Client: The target is a GNAT family N-acetyltransferase from Paenibacillus: MIMIRPLTEADLEQHLQLCSALDQESEFMLLEPDERTTSVEQHRFINQPLMDAEHSTILVAEDEGRLVGHLVAQGSELARIRHSVYLVIGVLREYSNQGLGSQLFGALEHWRQANHITRLELTVMAHNEAALALYTKQGFDIEGVKRNSIRIRGQCMDEYYMARIFVE

The starting minibinder is: MRPRRSERLFARRLRAGRRYDENGKYSASETFEEDGKTITVTLDLDERGNPFAVTVNERDPSGRSKPDVWVLYGPTEAEVDEFLA

This is the structural model for those sequences.
Amino acid sequence: MIMIRPLTEADLEQHLQLCSALDQESEFMLLEPDERTTSVEQHRFINQPLMDAEHSTILVAEDEGRLVGHLVAQGSELARIRHSVYLVIGVLREYSNQGLGSQLFGALEHWRQANHITRLELTVMAHNEAALALYTKQGFDIEGVKRNSIRIRGQCMDEYYMARIFVE
Amino acid sequence: MRPRRSERLFARRLRAGRRYDENGKYSASETFEEDGKTITVTLDLDERGNPFAVTVNERDPSGRSKPDVWVLYGPTEAEVDEFLA
Repeated sequence: MIMIRPLTEADLEQHLQLCSALDQESEFMLLEPDERTTSVEQHRFINQPLMDAEHSTILVAEDEGRLVGHLVAQGSELARIRHSVYLVIGVLREYSNQGLGSQLFGALEHWRQANHITRLELTVMAHNEAALALYTKQGFDIEGVKRNSIRIRGQCMDEYYMARIFVE
Repeated sequence: MRPRRSERLFARRLRAGRRYDENGKYSASETFEEDGKTITVTLDLDERGNPFAVTVNERDPSGRSKPDVWVLYGPTEAEVDEFLA
């Protein structure tokens, strides 16, 4: 049984551990394995504003007390872009292909409607086939190519800019 | 943040009276006001009538506090009741 819920202050240490585990498991995260050296205090400083702001949220997927995935929706108070959030999604490999990504997006759908968000956007490594499949299923379109933006083991890779637009 | 007793009563009405569409899913929701917050409870059922997901959304109509969401996936009926208690 999976619960999707907001990240709380009590979760911050485990959430940092989740982020580190995601870095270790996947070449599709921005950070190399062991590159994350953030203390829990620094992690709080980075994430607390998103947890507190009306325009943002951090959703976690919990399996019996264990954080196994998350979705960060980073918005802005600025009027011209208040309707838009930038997303970062991560799911532990053990839970991949179990629909957890779709469940995180399902919870986000409820939150975005309540918060009047009409644009979701993200970037994704172009060779990340699983993420591309998820985002396409969730109604995202590619808006552009960010060429040679990531270097992995000495080889540059492209990213896609993707977005989903809602009519309200 | 835990759903209140009024939320539980609404969820039971939602579950008792709902049926499936041809897509194998049924979703019904009720919205009410409590303690200055707008609360929406949504119940999704699978094609067999079992709870697939239960969602609680809270928002402040004044805009002074952020909206929040909780979703429980794959609950039993007893777990739906506890989630909303």

Consultant: Every structure and outcome here reflects a computed view of the interface, not a laboratory measurement.

Client: The first binder variant has N57R, W70E and V71I. What do the original residues touch, and what happens?

Consultant: N57 grazes target H110, W70 rests on target R5 and P6, and V71 pairs backbones with target I4 while touching A107. The variant is far inferior to the start by the score, with no reliable placement. Losing the broad tryptophan ring is a plausible cause, though no mutation is isolated.

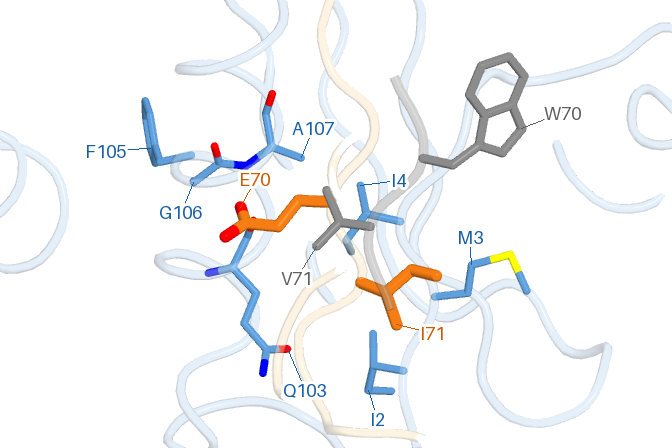
V71I and W70E are overlaid on the earlier pose near target I4 and A107, with old side chains gray, new ones orange and target residues blue. Dashes in these pictures mark polar contacts in a single prediction; the text counts only contacts that most of the models share.

Client: What about R64Q, G74S and E79D?

Consultant: R64 brushes target E54, loop residue G74 has no lasting contact, and E79, in the binder's second helix, leans on target M1. The modelled interaction gets weaker, and the pose becomes uncertain. The loop may need glycine's flexibility, but the contacts don't settle it.

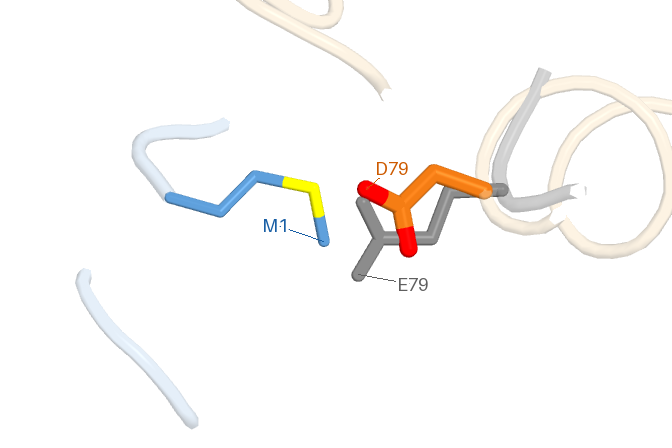
E79D is shown beside target M1.

Client: And K25R, S65N and P67A?

Consultant: K25, in the first strand, has no steady partner. In the fourth, S65 makes a backbone hydrogen bond to target E54, and P67 makes one to target W111 while nestling against W111, A114 and N115. This variant is superior by the score and becomes the running best, carrying all three mutations forward. A67 keeps only the hydrogen bond, N65 just grazes E54, and R25 stays unengaged. Contacts don't explain the gain; perhaps alanine suits the strand better than rigid proline.

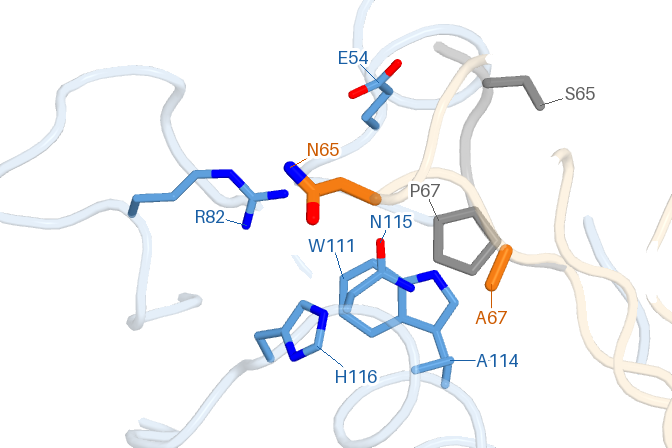
P67A and S65N appear with target E54, W111, A114 and N115.

Client: How do G63R and N65Y fare on that background?

Consultant: Both old residues sit in the fourth strand, skimming target E54. The modelled interaction gets weaker. Yet R63 forms a salt bridge with E54, and Y65 lies against target E54, R82 and H116. Added contacts need not help, possibly because bulky groups strain this stretch.

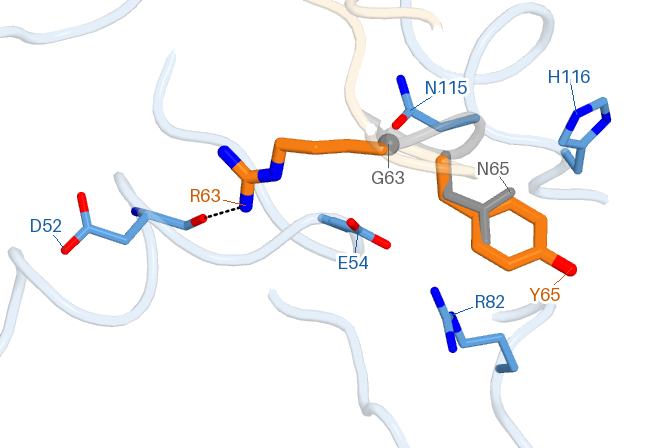
N65Y and G63R are drawn with target E54, R82 and H116.

Client: What happens with K66Q and L72Q?

Consultant: K66 hydrogen-bonds to the backbone of target M51 and A53 and touches E54, while L72 covers target M1 and M3. The variant is far inferior by the score and has no dependable pose. Glutamine probably lacks lysine's reach and charge, and is too polar for the methionines.

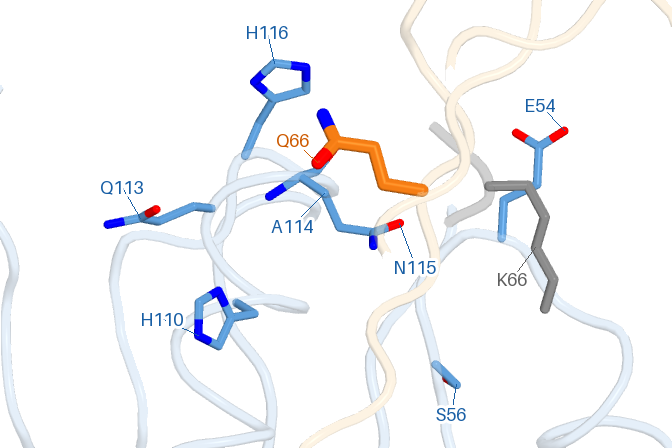
K66Q is superimposed on the earlier pose near target E54 and S56.

Client: Suppose the binder takes A67G, D68L and E79K.

Consultant: A67 has the backbone bond to target W111, D68 sits against target P6, and E79 meets target M1. The modelled interaction gets much weaker, and no trustworthy arrangement emerges. Glycine may loosen the strand, although replacing two acidic residues could also matter.

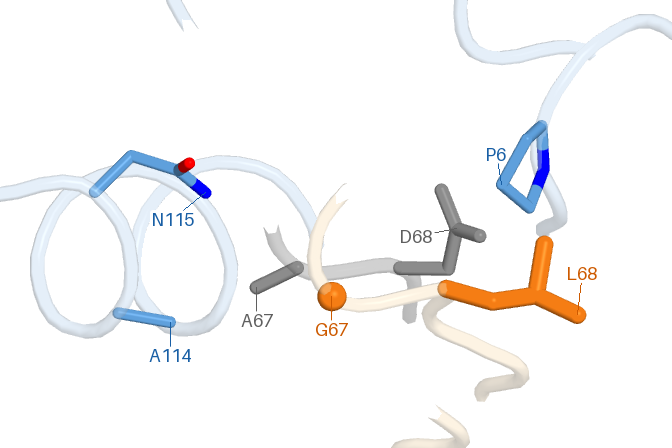
A67G and D68L are shown with target P6, A114 and N115.

Client: And M1K with A67G and D68A?

Consultant: The binder's own M1 has no stable contact, while A67 and D68 meet target W111 and P6. This is far inferior by the score, with the placement unresolved. It shares glycine at 67 and loss of D68 with the previous variant, so either could be responsible.

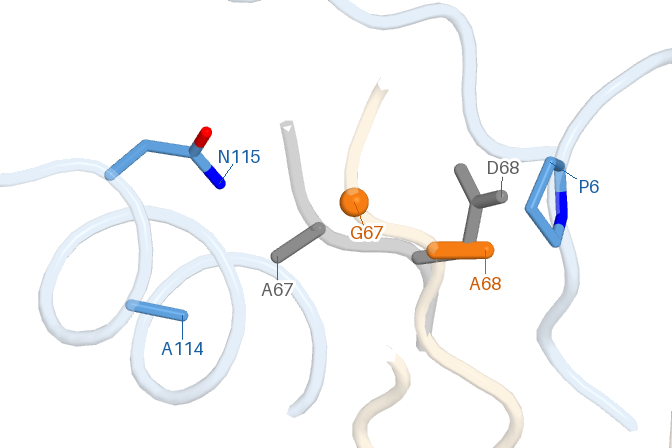
A67G and D68A appear alongside target P6, A114 and N115.

Client: What do D44V and N65V do?

Consultant: D44, in the second strand, has no regular partner, and N65 lightly touches target E54. The modelled interaction gets weaker. Neither valine engages the target steadily. A small polar residue may suit position 65 better, though D44V could contribute.

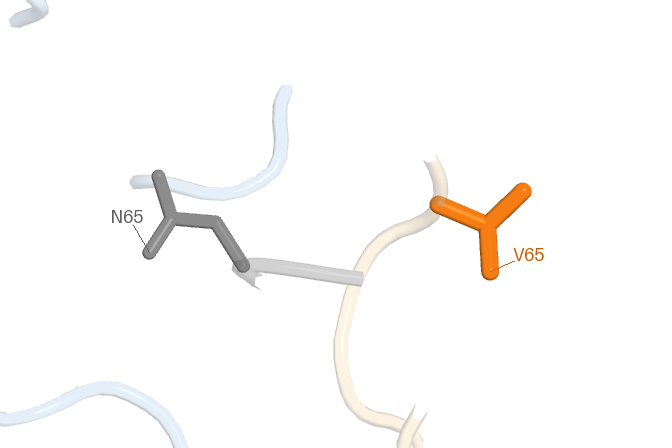
N65V is shown with the old binder laid onto the new pose and no target residue near enough to draw.

Client: How about G63P, W70L and P75W?

Consultant: G63 skims target E54, W70 covers target R5 and P6, and loop residue P75 brushes target M1. By the score, the variant is far inferior, and it cannot be placed reliably. Another setback involving W70 suggests its ring matters, but proline could also distort the strand.

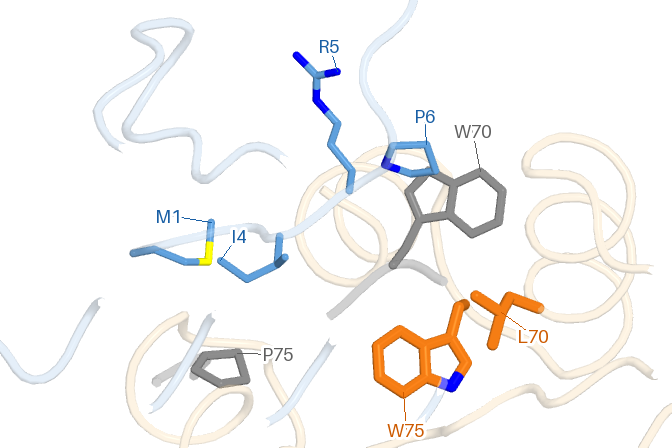
W70L and P75W are overlaid on the earlier pose beside target M1, R5 and P6.

Client: What comes of R59S with E79D?

Consultant: R59, in the third strand, only just reaches target A114, and E79 rests on target M1. The modelled interaction is essentially unchanged, so the running best stays. Both replacements keep those contacts, and binder K66 gains packing against target A53. Apparently the shorter acid suffices, which points toward R64Q or G74S in the earlier E79D variant.

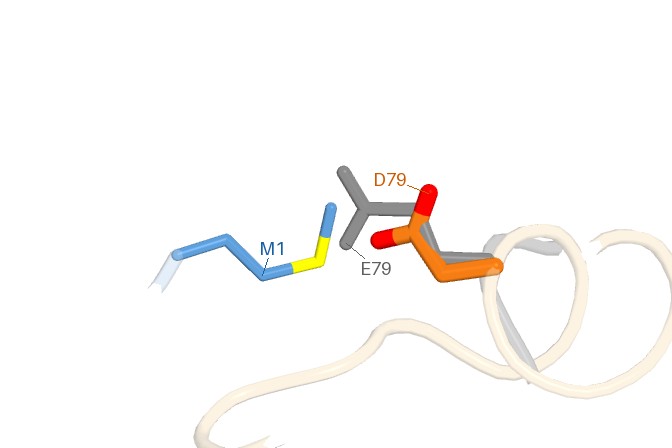
E79D is drawn next to target M1.

Client: And K66Y with V69Q?

Consultant: K66 bonds to the target backbone at M51 and A53, and V69 fits against target L59 and H110. The modelled interaction gets much weaker, leaving no credible pose. Tyrosine cannot mimic lysine's charged tip, and polar glutamine probably suits the leucine contact poorly.

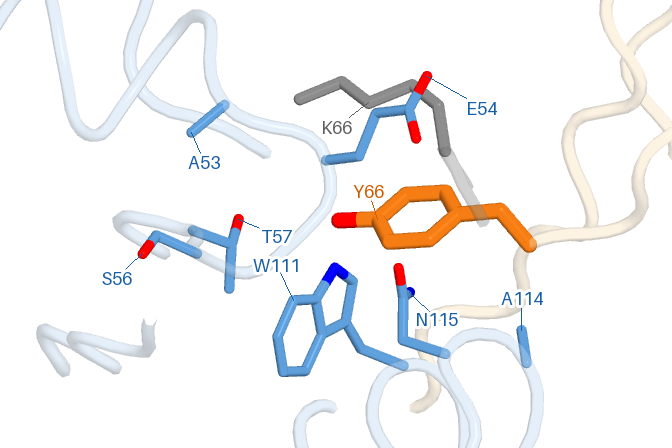
K66Y is laid onto the earlier pose near target A53, E54 and S56.

Client: Where do N65F, K66G and V71A lead?

Consultant: N65 grazes target E54, K66 holds the target backbone nearby, and V71 pairs with target I4 and touches A107. The result is far inferior by the score, and its contacts are uncertain. Glycine removes the lysine side chain, and alanine favors strands less than valine does; either may hurt, as may phenylalanine's bulk.

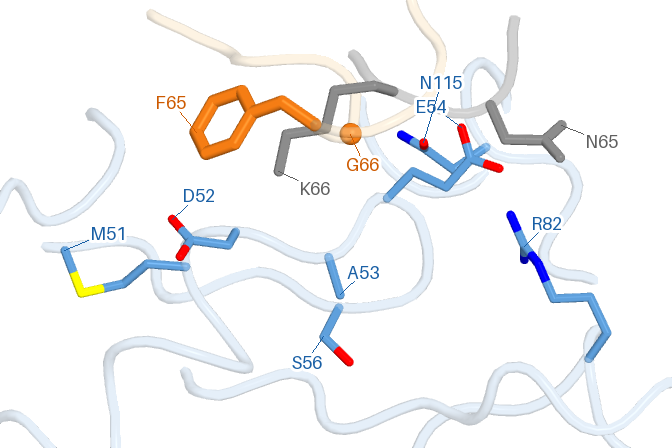
K66G and N65F appear with target M51, A53 and E54.

Client: What about N57F, R59M and V69Y?

Consultant: N57 and R59 make glancing contact with target H110 and A114 respectively, while V69 sits against target L59 and H110. The modelled interaction gets much weaker, with no convincing placement. Two new aromatic rings might crowd the area around H110.

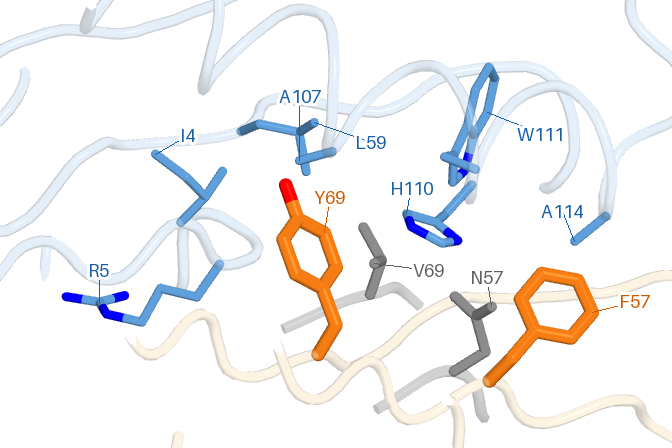
V69Y and N57F are superimposed on the earlier pose near target L59, H110 and W111.

Client: How does M1T with N57R compare?

Consultant: Binder M1 lacks a steady partner, and N57 brushes target H110. The variant is about level by the score and isn't kept. T1 stays free, and R57 meets target A114. Binder R59 and R64 gain salt bridges to target E54 and D52, but K66 loses its bond to target M51 and V69 leaves target L59. Gains and losses may cancel.

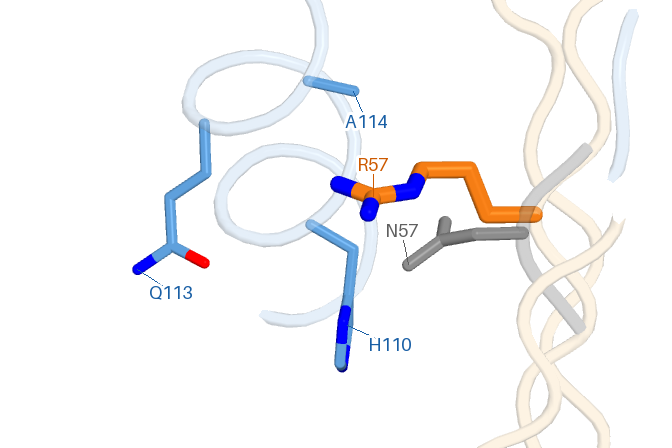
N57R is shown with target H110, Q113 and A114.

Client: And A67L, V69I and Y73F?

Consultant: A67 bonds to target W111, and V69 contacts target L59 and H110. Y73 pairs backbones with target I2, lies against I4 and Q103, and hydrogen-bonds to Q103's backbone. The variant is far inferior by the score, without a reliable pose. Phenylalanine lacks the hydroxyl that likely bonds to Q103, and the larger residues at 67 and 69 may not fit.

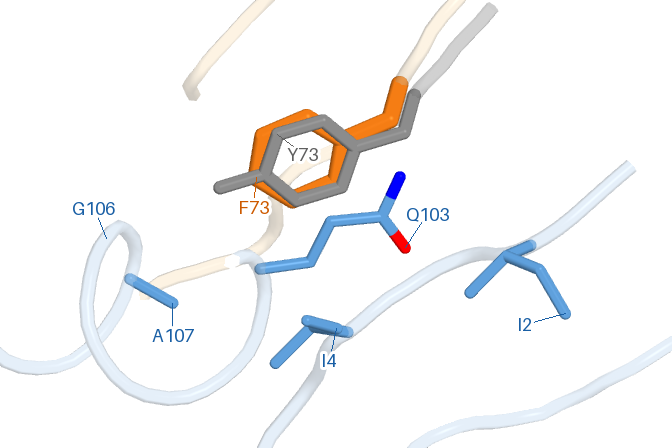
Y73F is drawn among target I2, I4 and Q103.

Client: What happens with N65S and A78E?

Consultant: N65 skims target E54, and A78, in the second helix, has no consistent contact. The modelled interaction gets much stronger, making this the running best. S65 regains the backbone bond to E54, while E78 has no steady partner. Binder M1 now meets target T8, and binder D44 and A53 replace T55 against target H110. Binder K66 loses its bond to target A53 and its packing on E54. Restoring serine plausibly helps, but an indirect effect of E78 cannot be excluded.

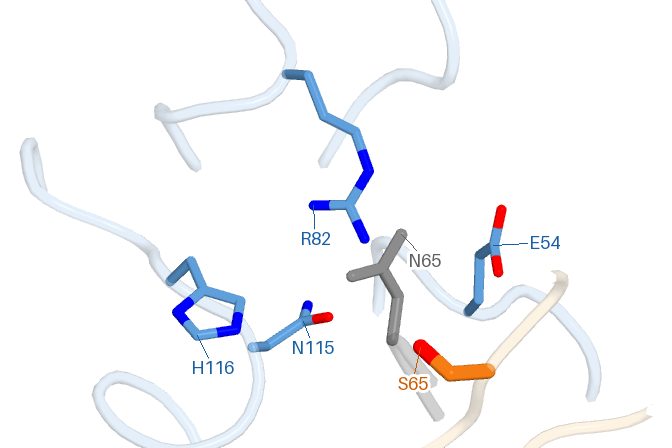
N65S appears with target E54, R82, N115 and H116.

Client: Which design is best overall?

Consultant: That variant, which carries K25R, P67A and A78E, with the original S65 restored. It is far superior to the start by the score, and its interface is confidently predicted. Its sequence is: MRPRRSERLFARRLRAGRRYDENGRYSASETFEEDGKTITVTLDLDERGNPFAVTVNERDPSGRSKADVWVLYGPTEEEVDEFLA

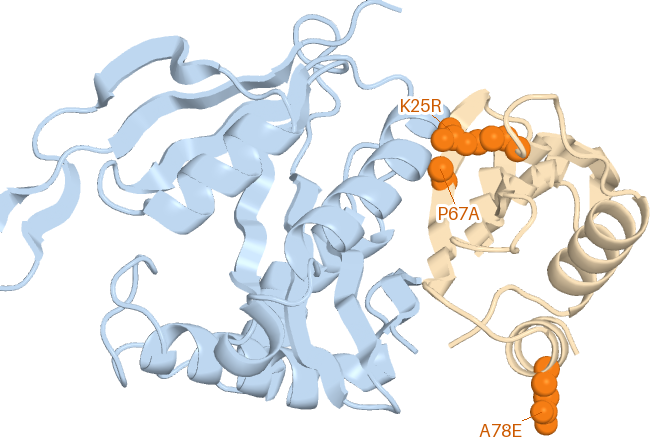
The whole final complex shows the target in pale blue, the binder in pale orange and side chains differing from the start as orange spheres.

Client: So what does this target want from a binder?

Consultant: The predictions favor a strand that pairs with the target's own, through the backbones of binder V71 and Y73 against target I4 and I2. Along it, they favor compact valines at 69 and 71, tryptophan at 70 over target R5 and P6, hydrophobic leucine at 72 against target M1 and M3, and tyrosine at 73 reaching target Q103. Earlier in the strand, they prefer small, polar serine at 65 for target E54, lysine at 66 for the backbone of target M51, alanine at 67 by target W111, and aspartate at 68 by target P6. Either acidic residue seems acceptable at 79.

They disfavor glycine at 66 or 67, bulky or hydrophobic residues at 65, larger ones at 69, and polar replacements at the hydrophobic contacts. Extra salt bridges bring no evident predicted gain. Because the mutations come in groups, each single-position preference remains an inference.